The surface of bacterial acylphosphatase covered by this nanobody included a helix bearing arginines and aromatic side chains, a glycine-rich loop, neighbouring strand residues, and a second loop presenting proline, serine and methionine.

Target sequence: MARARFVVQGRVQGVGFRWFVLREARRLGLVGVARNLADGTVEVLAEGRDEAVAELARALSRGPSMAQVERVDKSDLPREVNLPNSFETD

Starting nanobody: QVQLQESGGGLVQAGGSLRLSCAASGYTGSFAAMGWYRQAPGKEREFVAAIDYDGDTDYADSVKGRFTISRDNAKNTVYLQMNSLKPEDTAVYYCAAEGFDDGDTDYWGQGTQVTVSS

Co-folded model of the target and the binder:
């Protein structure tokens, strides 16, 4: 099991990114959340099988067609952070 | 069959305004995002503006502060209000849409000409 925080930079807000992430995460059996941050980035918190989290990371680097992803920063998600039992957009 | 149809293009003097509209037909759901691209003669198509289903927007730096994108989700329609137009805004403007579906299907309009004279 892996728990990860991703911060995605580029043209990623207003372009359907959160719903792209939701679709990919549900297909991969991941739980968590995707949200827009005030600095123009998209934050993705995800938990699930190691290989599913790795595949999500690759999908984030691609993004939906209107997006232009410039950078994906990955970090560990602290244990005290609670995630929903499904994948949601915020 | 899904079709995007642009309207509102035309000839306008520098400093003027135009409002573009793009209505989708043949699509049974809502789009996750809609937006506008433009292509001037001899140049690559470039991003202008996008708006998602929740109303979050993004703009190219060259149009920020002058153009405003909006959408009507019930009508599957996106608008581009273009103010303070400049000759460098002259281009064919294309509407684009992205579905919520699991496919890589992007929908594009046929384009509408905007010409800004000095």
């Amino acid at each position: 099991m892996a728990r990860a925080r991703f911060v995605v930079q580029g043209r990623v807000q207003g372009v359907g990114f959160r719903w792209f992430v939701l679709r990919e995460a549900r297909r991969l059996g991941l739980v968590g959340v995707a949200r827009n941050l005030a600095d123009g980035t998209v934050e993705v918190l995800a938990e699930g099988r190691d290989e599913a989290v790795a595949e999500l990371a690759r999908a984030l680097s691609r993004g939906p067609s209107m997006a232009q992803v410039e950078r994906v920063d990955k970090s560990d998600l602290p244990r005290e952070v609670n995630l929903p039992n499904s994948f949601e957009t915020d | 069959q899904v079709q995007l149809q642009e309207s509102g293009g035309g000839l306008v003097q520098a400093g003027g305004s135009l409002r573009l509209s793009c209505a989708a037909s043949g699509y049974t759901g809502s789009f996750a995002a809609m937006g506008w691209y433009r292509q001037a003669p001899g140049k690559e198509r470039e991003f202008v503006a996008a708006i998602d289903y929740d109303g979050d927007t993004d703009y190219a730096d060259s149009v920020k502060g002058r153009f405003t994108i909006s959408r009507d989700n019930a009508k599957n329609t996106v608008y581009l209000q273009m103010n303070s137009l400049k000759p460098e805004d002259t281009a064919v403007y294309y509407c684009a849409a992205e579905g919520f579906d699991d496919g890589d299907t992007d929908y594009w309009g046929q384009g509408t000409q905007v010409t800004v004279s000095s």

Numbering is sequential along each chain. The nanobody's CDR2 loop lay against target Gly14 and Arg18, while its CDR3 reached target Trp19, Arg23 and Ser65. All structures and outcomes here are a structural model's predictions, plausible but untested by experiment.

## Design 1: positions 52 and 97

The starting nanobody received Asp52→Gln and Ala97→Met. Asp52 had formed a salt bridge with target Arg18, touched Trp19 and shared a backbone hydrogen bond with Gly14; Ala97 had grazed target Met66. The design ranked far worse. No reliable binding arrangement emerged, so lost charge and added bulk remained only possible causes.

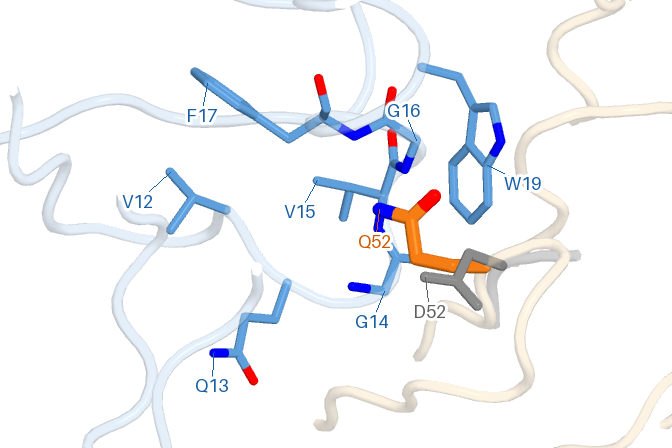
Asp52→Gln overlaid on the earlier pose near Gly14 and Trp19, with the old side chain gray, the new one orange and target residues blue. The close-ups each come from a single predicted structure, whose polar contacts are dashed; the description keeps to bonds found in a majority of the models.

## Design 2: positions 103 and 104

Gly103→Phe and Asp104→Glu altered CDR3, where Gly103 had brushed target Arg23 and Asp104 had lacked a steady partner. Computed binding went up, and this design became the current lead. Phe103 lay against target Gly16, Trp19, Phe20, Arg23 and Pro64, while Glu104 made no lasting contact. Covering that largely nonpolar patch probably helped, although the edits were not separated.

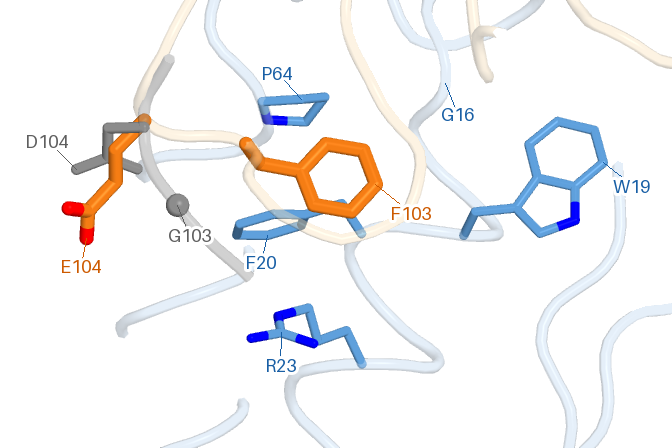
Gly103→Phe and Asp104→Glu by target Trp19, Phe20 and Arg23, with the old binder overlaid on the new pose.

## Design 3: positions 32 and 52

Ala32→Val enlarged a CDR1 residue lightly touching target Gly16 and Trp19, and Asp52→Glu lengthened the acid beside target Gly14 and Arg18. Computed binding fell steeply. Val32 made closer contact, and Glu52 kept the salt bridge while hydrogen-bonding to the glycine-rich loop. However, the backbones of binder residues 51 and 52 no longer paired with target Gly14, suggesting that CDR2 had been displaced.

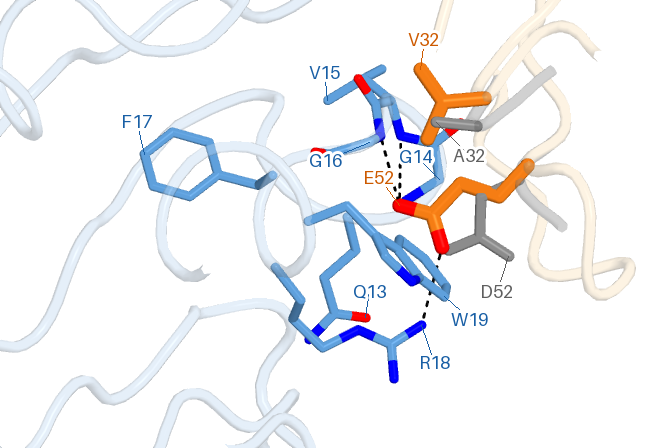
Asp52→Glu and Ala32→Val beside target residues Gln13 through Trp19.

## Design 4: positions 56 and 103

Asp56→Ser replaced a partner of target Arg18 and Asn36, while Phe103→Ser removed the ring lying against the target helix. This design ranked below the current lead. Ser56 retained the hydrogen bond to Asn36 but not the salt bridge to Arg18, and Ser103 found no steady contact. Either loss could explain the decline.

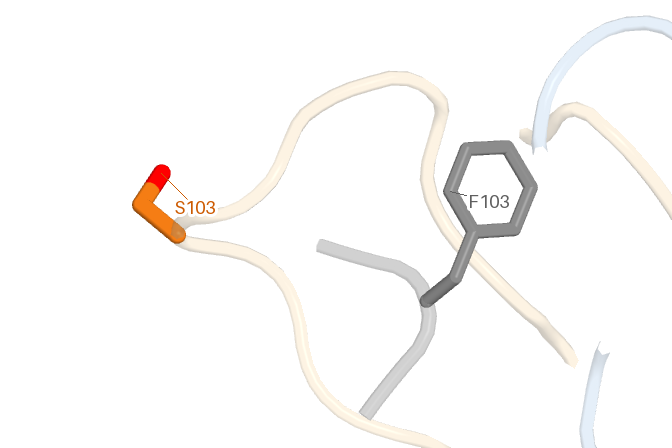
Phe103→Ser, with the old binder overlaid on the new pose and no target residue near enough to draw.

## Design 5: positions 52 and 53

Asp52→Glu was combined with Tyr53→Trp. Both original residues had touched target Trp19, with Asp52 also holding Gly14 and Arg18. The ranking was much worse. Trp53 still met Trp19 and Glu52 kept the salt bridge, but CDR2 again lost its backbone pairing with Gly14. Preserving charge apparently did not preserve the fit.

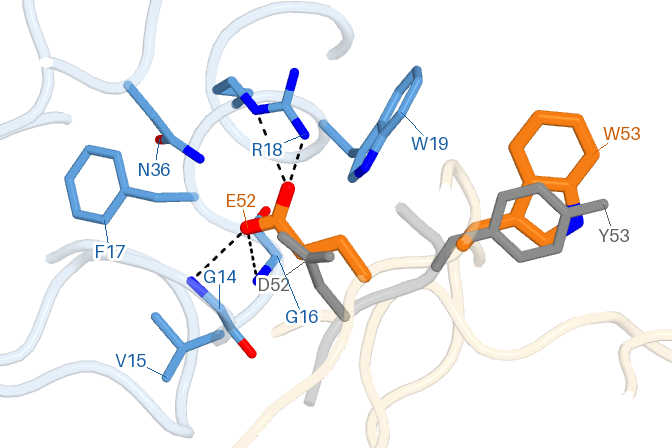
Asp52→Glu and Tyr53→Trp near target Gly14, Arg18 and Trp19.

## Design 6: positions 53 and 54

Tyr53→Leu and Asp54→Trp changed neighbours resting on target Trp19, the aspartate also pairing with target Arg18. A large drop in computed binding followed. Leu53 had no steady partner, Trp54 touched Arg18 and Trp19 without a salt bridge, and binder Asp52 lost contact with Trp19. The new ring seemed a poor exchange for the original aromatic and ionic contacts.

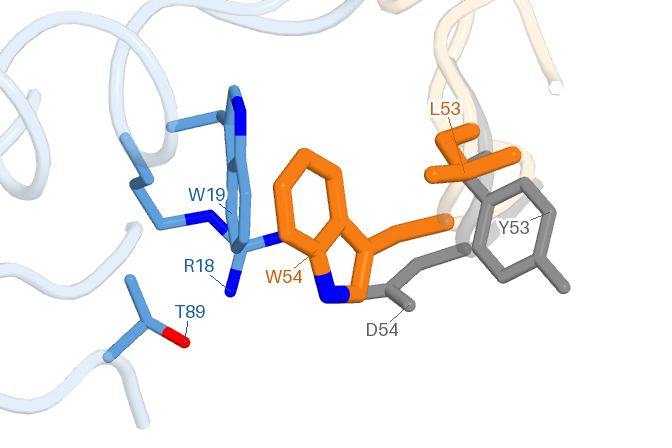
Asp54→Trp and Tyr53→Leu with target Arg18, Trp19 and Thr89.

## Design 7: positions 35 and 50

Gly35→Ile and Ala50→Tyr enlarged small binder residues, the first in faint contact with target Met66, the second with target Gly14 and Val15. The design ranked far below the current lead. It could not be placed reliably on the target, perhaps because one or both sites lacked room.

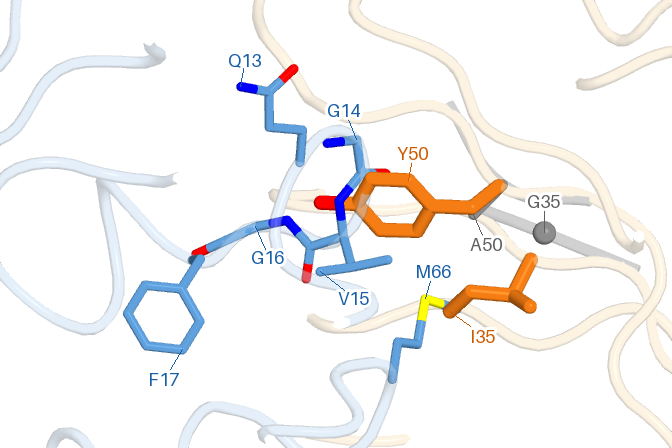
Ala50→Tyr and Gly35→Ile overlaid on the earlier pose near target Gly14, Val15 and Met66.

## Design 8: positions 103 and 106

Phe103→Tyr added a hydroxyl to the ring on the target helix, and Asp106→Leu replaced a hydrogen-bond partner of target Ser65. Computed binding held about level, and neither edit was kept. Tyr103 stayed against target Phe20 and Arg23 and hydrogen-bonded to Glu24 and Ser65, but left Gly16, Trp19 and Pro64. Leu106 rested on target Ser65 and Met66. Gains and losses may have cancelled.

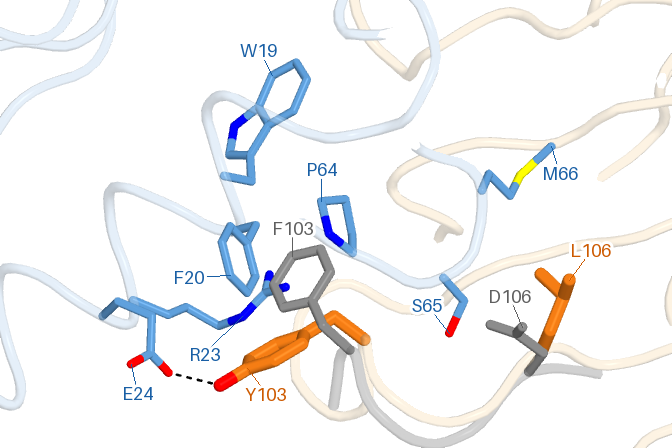
Phe103→Tyr and Asp106→Leu among target Phe20, Arg23, Glu24, Ser65 and Met66.

## Design 9: positions 58 and 104

Asp58→Glu lengthened an acid that had just reached target Arg11 and Gln13; Glu104→Asp shortened one with no steady contact. The ranking was essentially unchanged, and the current lead stayed. Glu58 settled against Arg11 while Asp104 remained free, so the added contact seemed to count for little here.

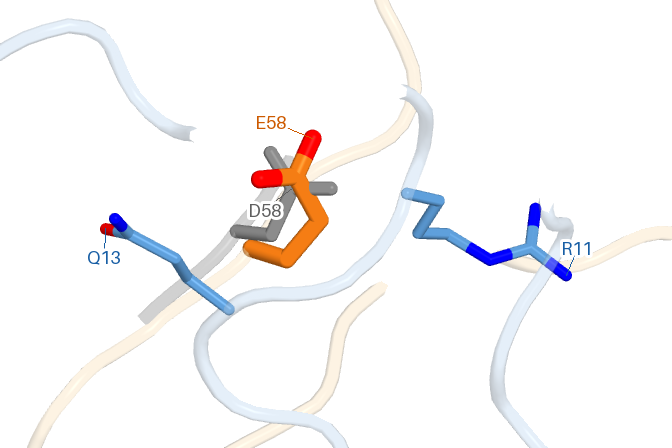
Asp58→Glu beside target Arg11 and Gln13.

## Design 10: positions 56 and 100

The edits were Asp56→Tyr and Phe100→Ile. Asp56 had bonded to target Arg18 and Asn36, and Phe100 had leaned on target Trp19. Computed binding went down. Ile100 still reached Trp19, whereas Tyr56 touched its partners without the salt bridge or hydrogen bond. As in design 4, losing this acid plausibly contributed.

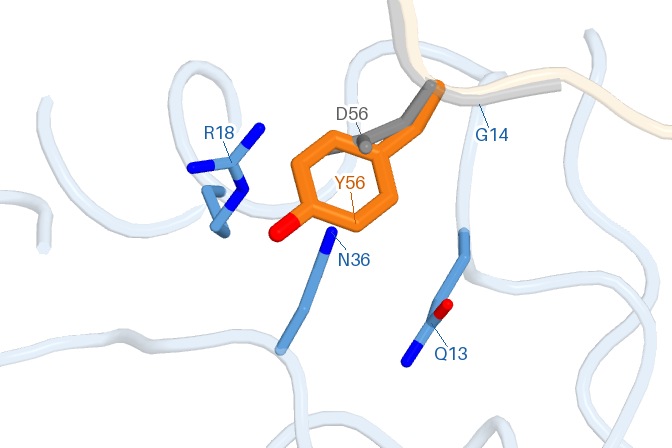
Asp56→Tyr near target Arg18 and Asn36.

## Design 11: positions 58 and 106

Asp58→Glu was paired with Asp106→Pro. Asp58 had skimmed target Arg11 and Gln13, and Asp106 had hydrogen-bonded to target Ser65. The design ranked better and became the current lead, retaining Phe103 and Glu104. Glu58 lay against Arg11 and Pro106 against Ser65, while binder Glu98 gained hydrogen bonds to that serine's backbone and side chain. Since Glu58 had brought no evident gain in design 9, proline may have helped by shaping CDR3, but it was never tested alone.

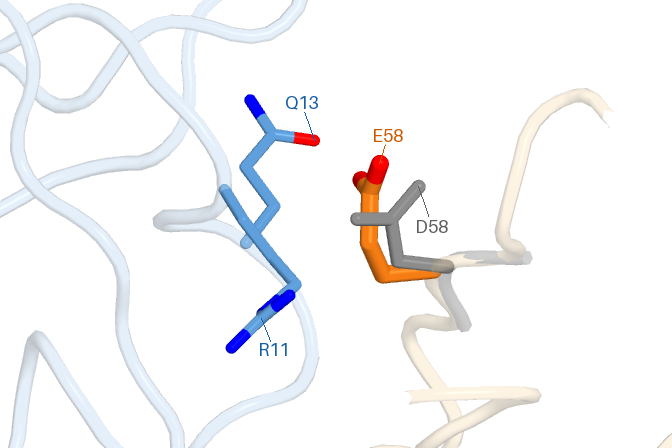
Asp58→Glu with target Arg11 and Gln13.

## Design 12: positions 98 and 103

Glu98→Tyr changed a partner of target Ser65 and Met66. Phe103→Asn replaced a residue that covered target Trp19, Phe20, Arg23 and Pro64 and now shared a backbone hydrogen bond with Ser65. Computed binding dropped sharply. Tyr98 met Trp19 instead, Asn103 had no steady contact, and binder Tyr53, Glu104 and Pro106 also lost interactions. CDR3 appeared to have loosened from both helix and loop.

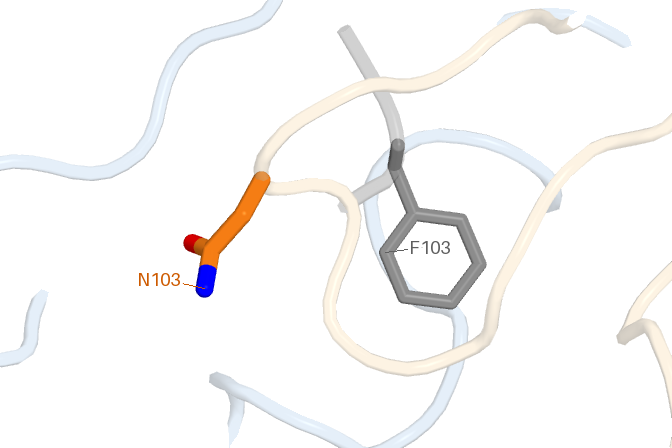
Phe103→Asn, with the old binder superimposed on the new pose and no target residue within drawing range.

## Design 13: positions 33 and 103

Ala33→Trp enlarged a residue touching target Val15, and Phe103→Leu made the contact with the target helix aliphatic. The result ranked far worse. Trp33 spread across target Gly14, Val15, Gly16 and Met66, while Leu103 kept Trp19 and Phe20 but lost Arg23 and Pro64. CDR2's backbone bonds to Gly14 disappeared, suggesting that the tryptophan acted as a wedge, though the leucine may also have contributed.

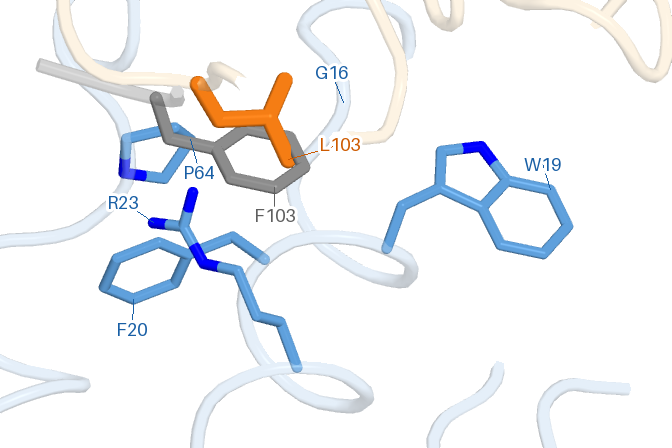
Phe103→Leu near target Trp19, Phe20, Arg23 and Pro64.

## Design 14: positions 51 and 97

Ile51→Gln and Ala97→Asn introduced polar amides. Ile51 had paired with target Gly14 through its backbone, and Ala97 had lightly touched target Met66. Computed binding declined. Asn97 remained a marginal contact, and Gln51 lost the backbone bond. The isoleucine side chain may have helped hold that backbone in place.

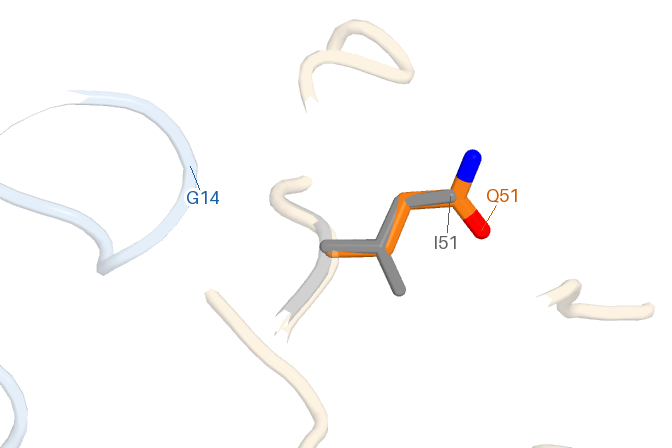
Ile51→Gln beside target Gly14.

## Design 15: positions 52 and 104

Asp52→Glu altered the partner of target Gly14, Arg18 and Trp19, while Glu104→Arg reversed a charge that paired with target Arg23 in the current lead. The design ranked much worse. Glu52 retained its salt bridge but lost its backbone pairing with Gly14 and its contact with Trp19. Arg104 merely grazed target Ser65. Both a disturbed CDR2 and repulsion from Arg23 were plausible causes.

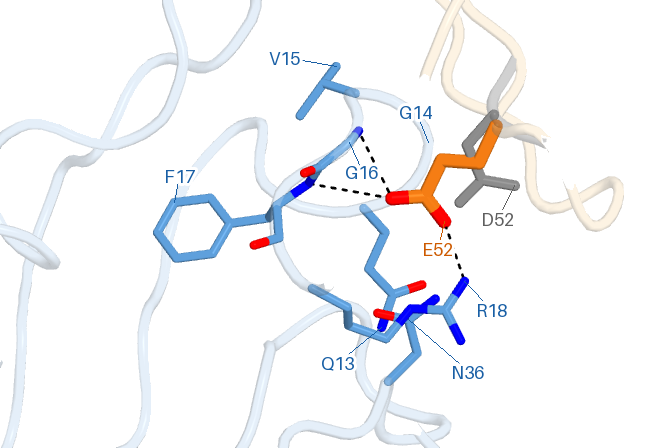
Asp52→Glu near target Gly14, Gly16, Phe17 and Arg18.

## Design 16: positions 53 and 106

Tyr53→Ser and Pro106→Tyr replaced residues resting on target Trp19 and Ser65, respectively. Computed binding went down a long way. Ser53 scarcely reached Trp19, and although Tyr106 hydrogen-bonded to the target backbone at Ser65 and Met66, binder Glu98 lost its bond to the serine side chain. The new bonds apparently could not offset losing the aromatic ring, the proline's restraint, or both.

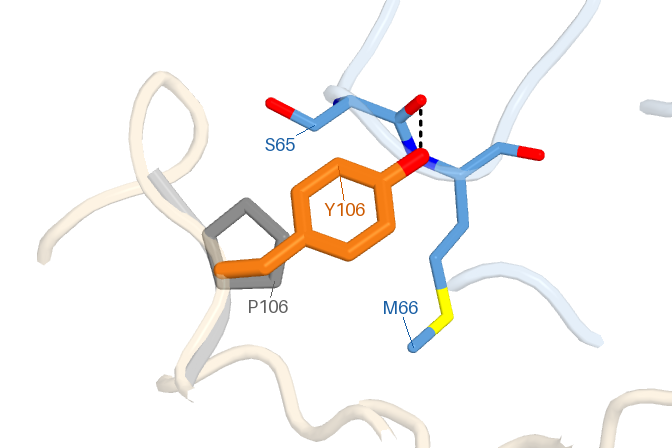
Pro106→Tyr beside target Ser65 and Met66.

## The resulting nanobody

Design 11 was best overall and ranked far better than the start, carrying Asp58→Glu, Gly103→Phe, Asp104→Glu and Asp106→Pro. Its interface was predicted with confidence.

Final sequence: QVQLQESGGGLVQAGGSLRLSCAASGYTGSFAAMGWYRQAPGKEREFVAAIDYDGDTEYADSVKGRFTISRDNAKNTVYLQMNSLKPEDTAVYYCAAEGFDDFETPYWGQGTQVTVSS

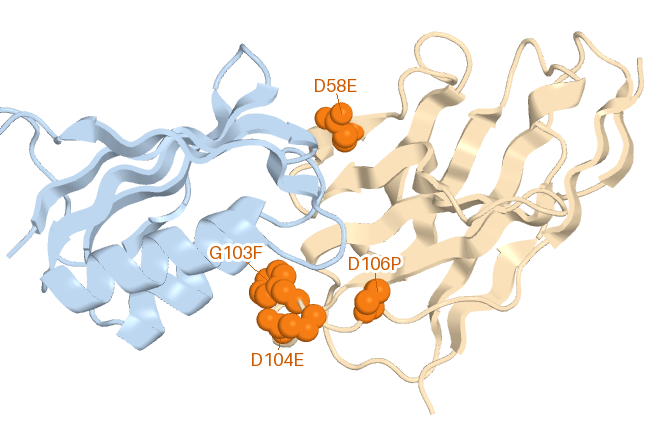
The final complex, with the target pale blue, the binder pale orange and side chains that differ from the start as orange spheres.

## What the target favored

In CDR2, the predictions favored Ile51 and a short acid, Asp52, paired through their backbones with target Gly14. Binder Asp52, Asp54 and Asp56 complemented target Arg18, and aromatic Tyr53 lay on target Trp19.

In CDR3, they favored an aromatic ring at position 103 against target Phe20 and Arg23, with tyrosine apparently tolerated in place of phenylalanine. The best design also placed Phe100 on target Trp19, acidic Glu104 by target Arg23, and hydrogen-bonding Glu98 and rigid Pro106 at target Ser65.

Although paired edits left individual effects uncertain, the predictions disfavored lengthening binder residue 52, removing the acids around target Arg18, losing the rings at binder positions 53 and 103, and enlarging the small binder residues at 32, 33, 35, 50 and 97. Every design that lost backbone pairing with target Gly14 ranked worse, whatever contacts it gained.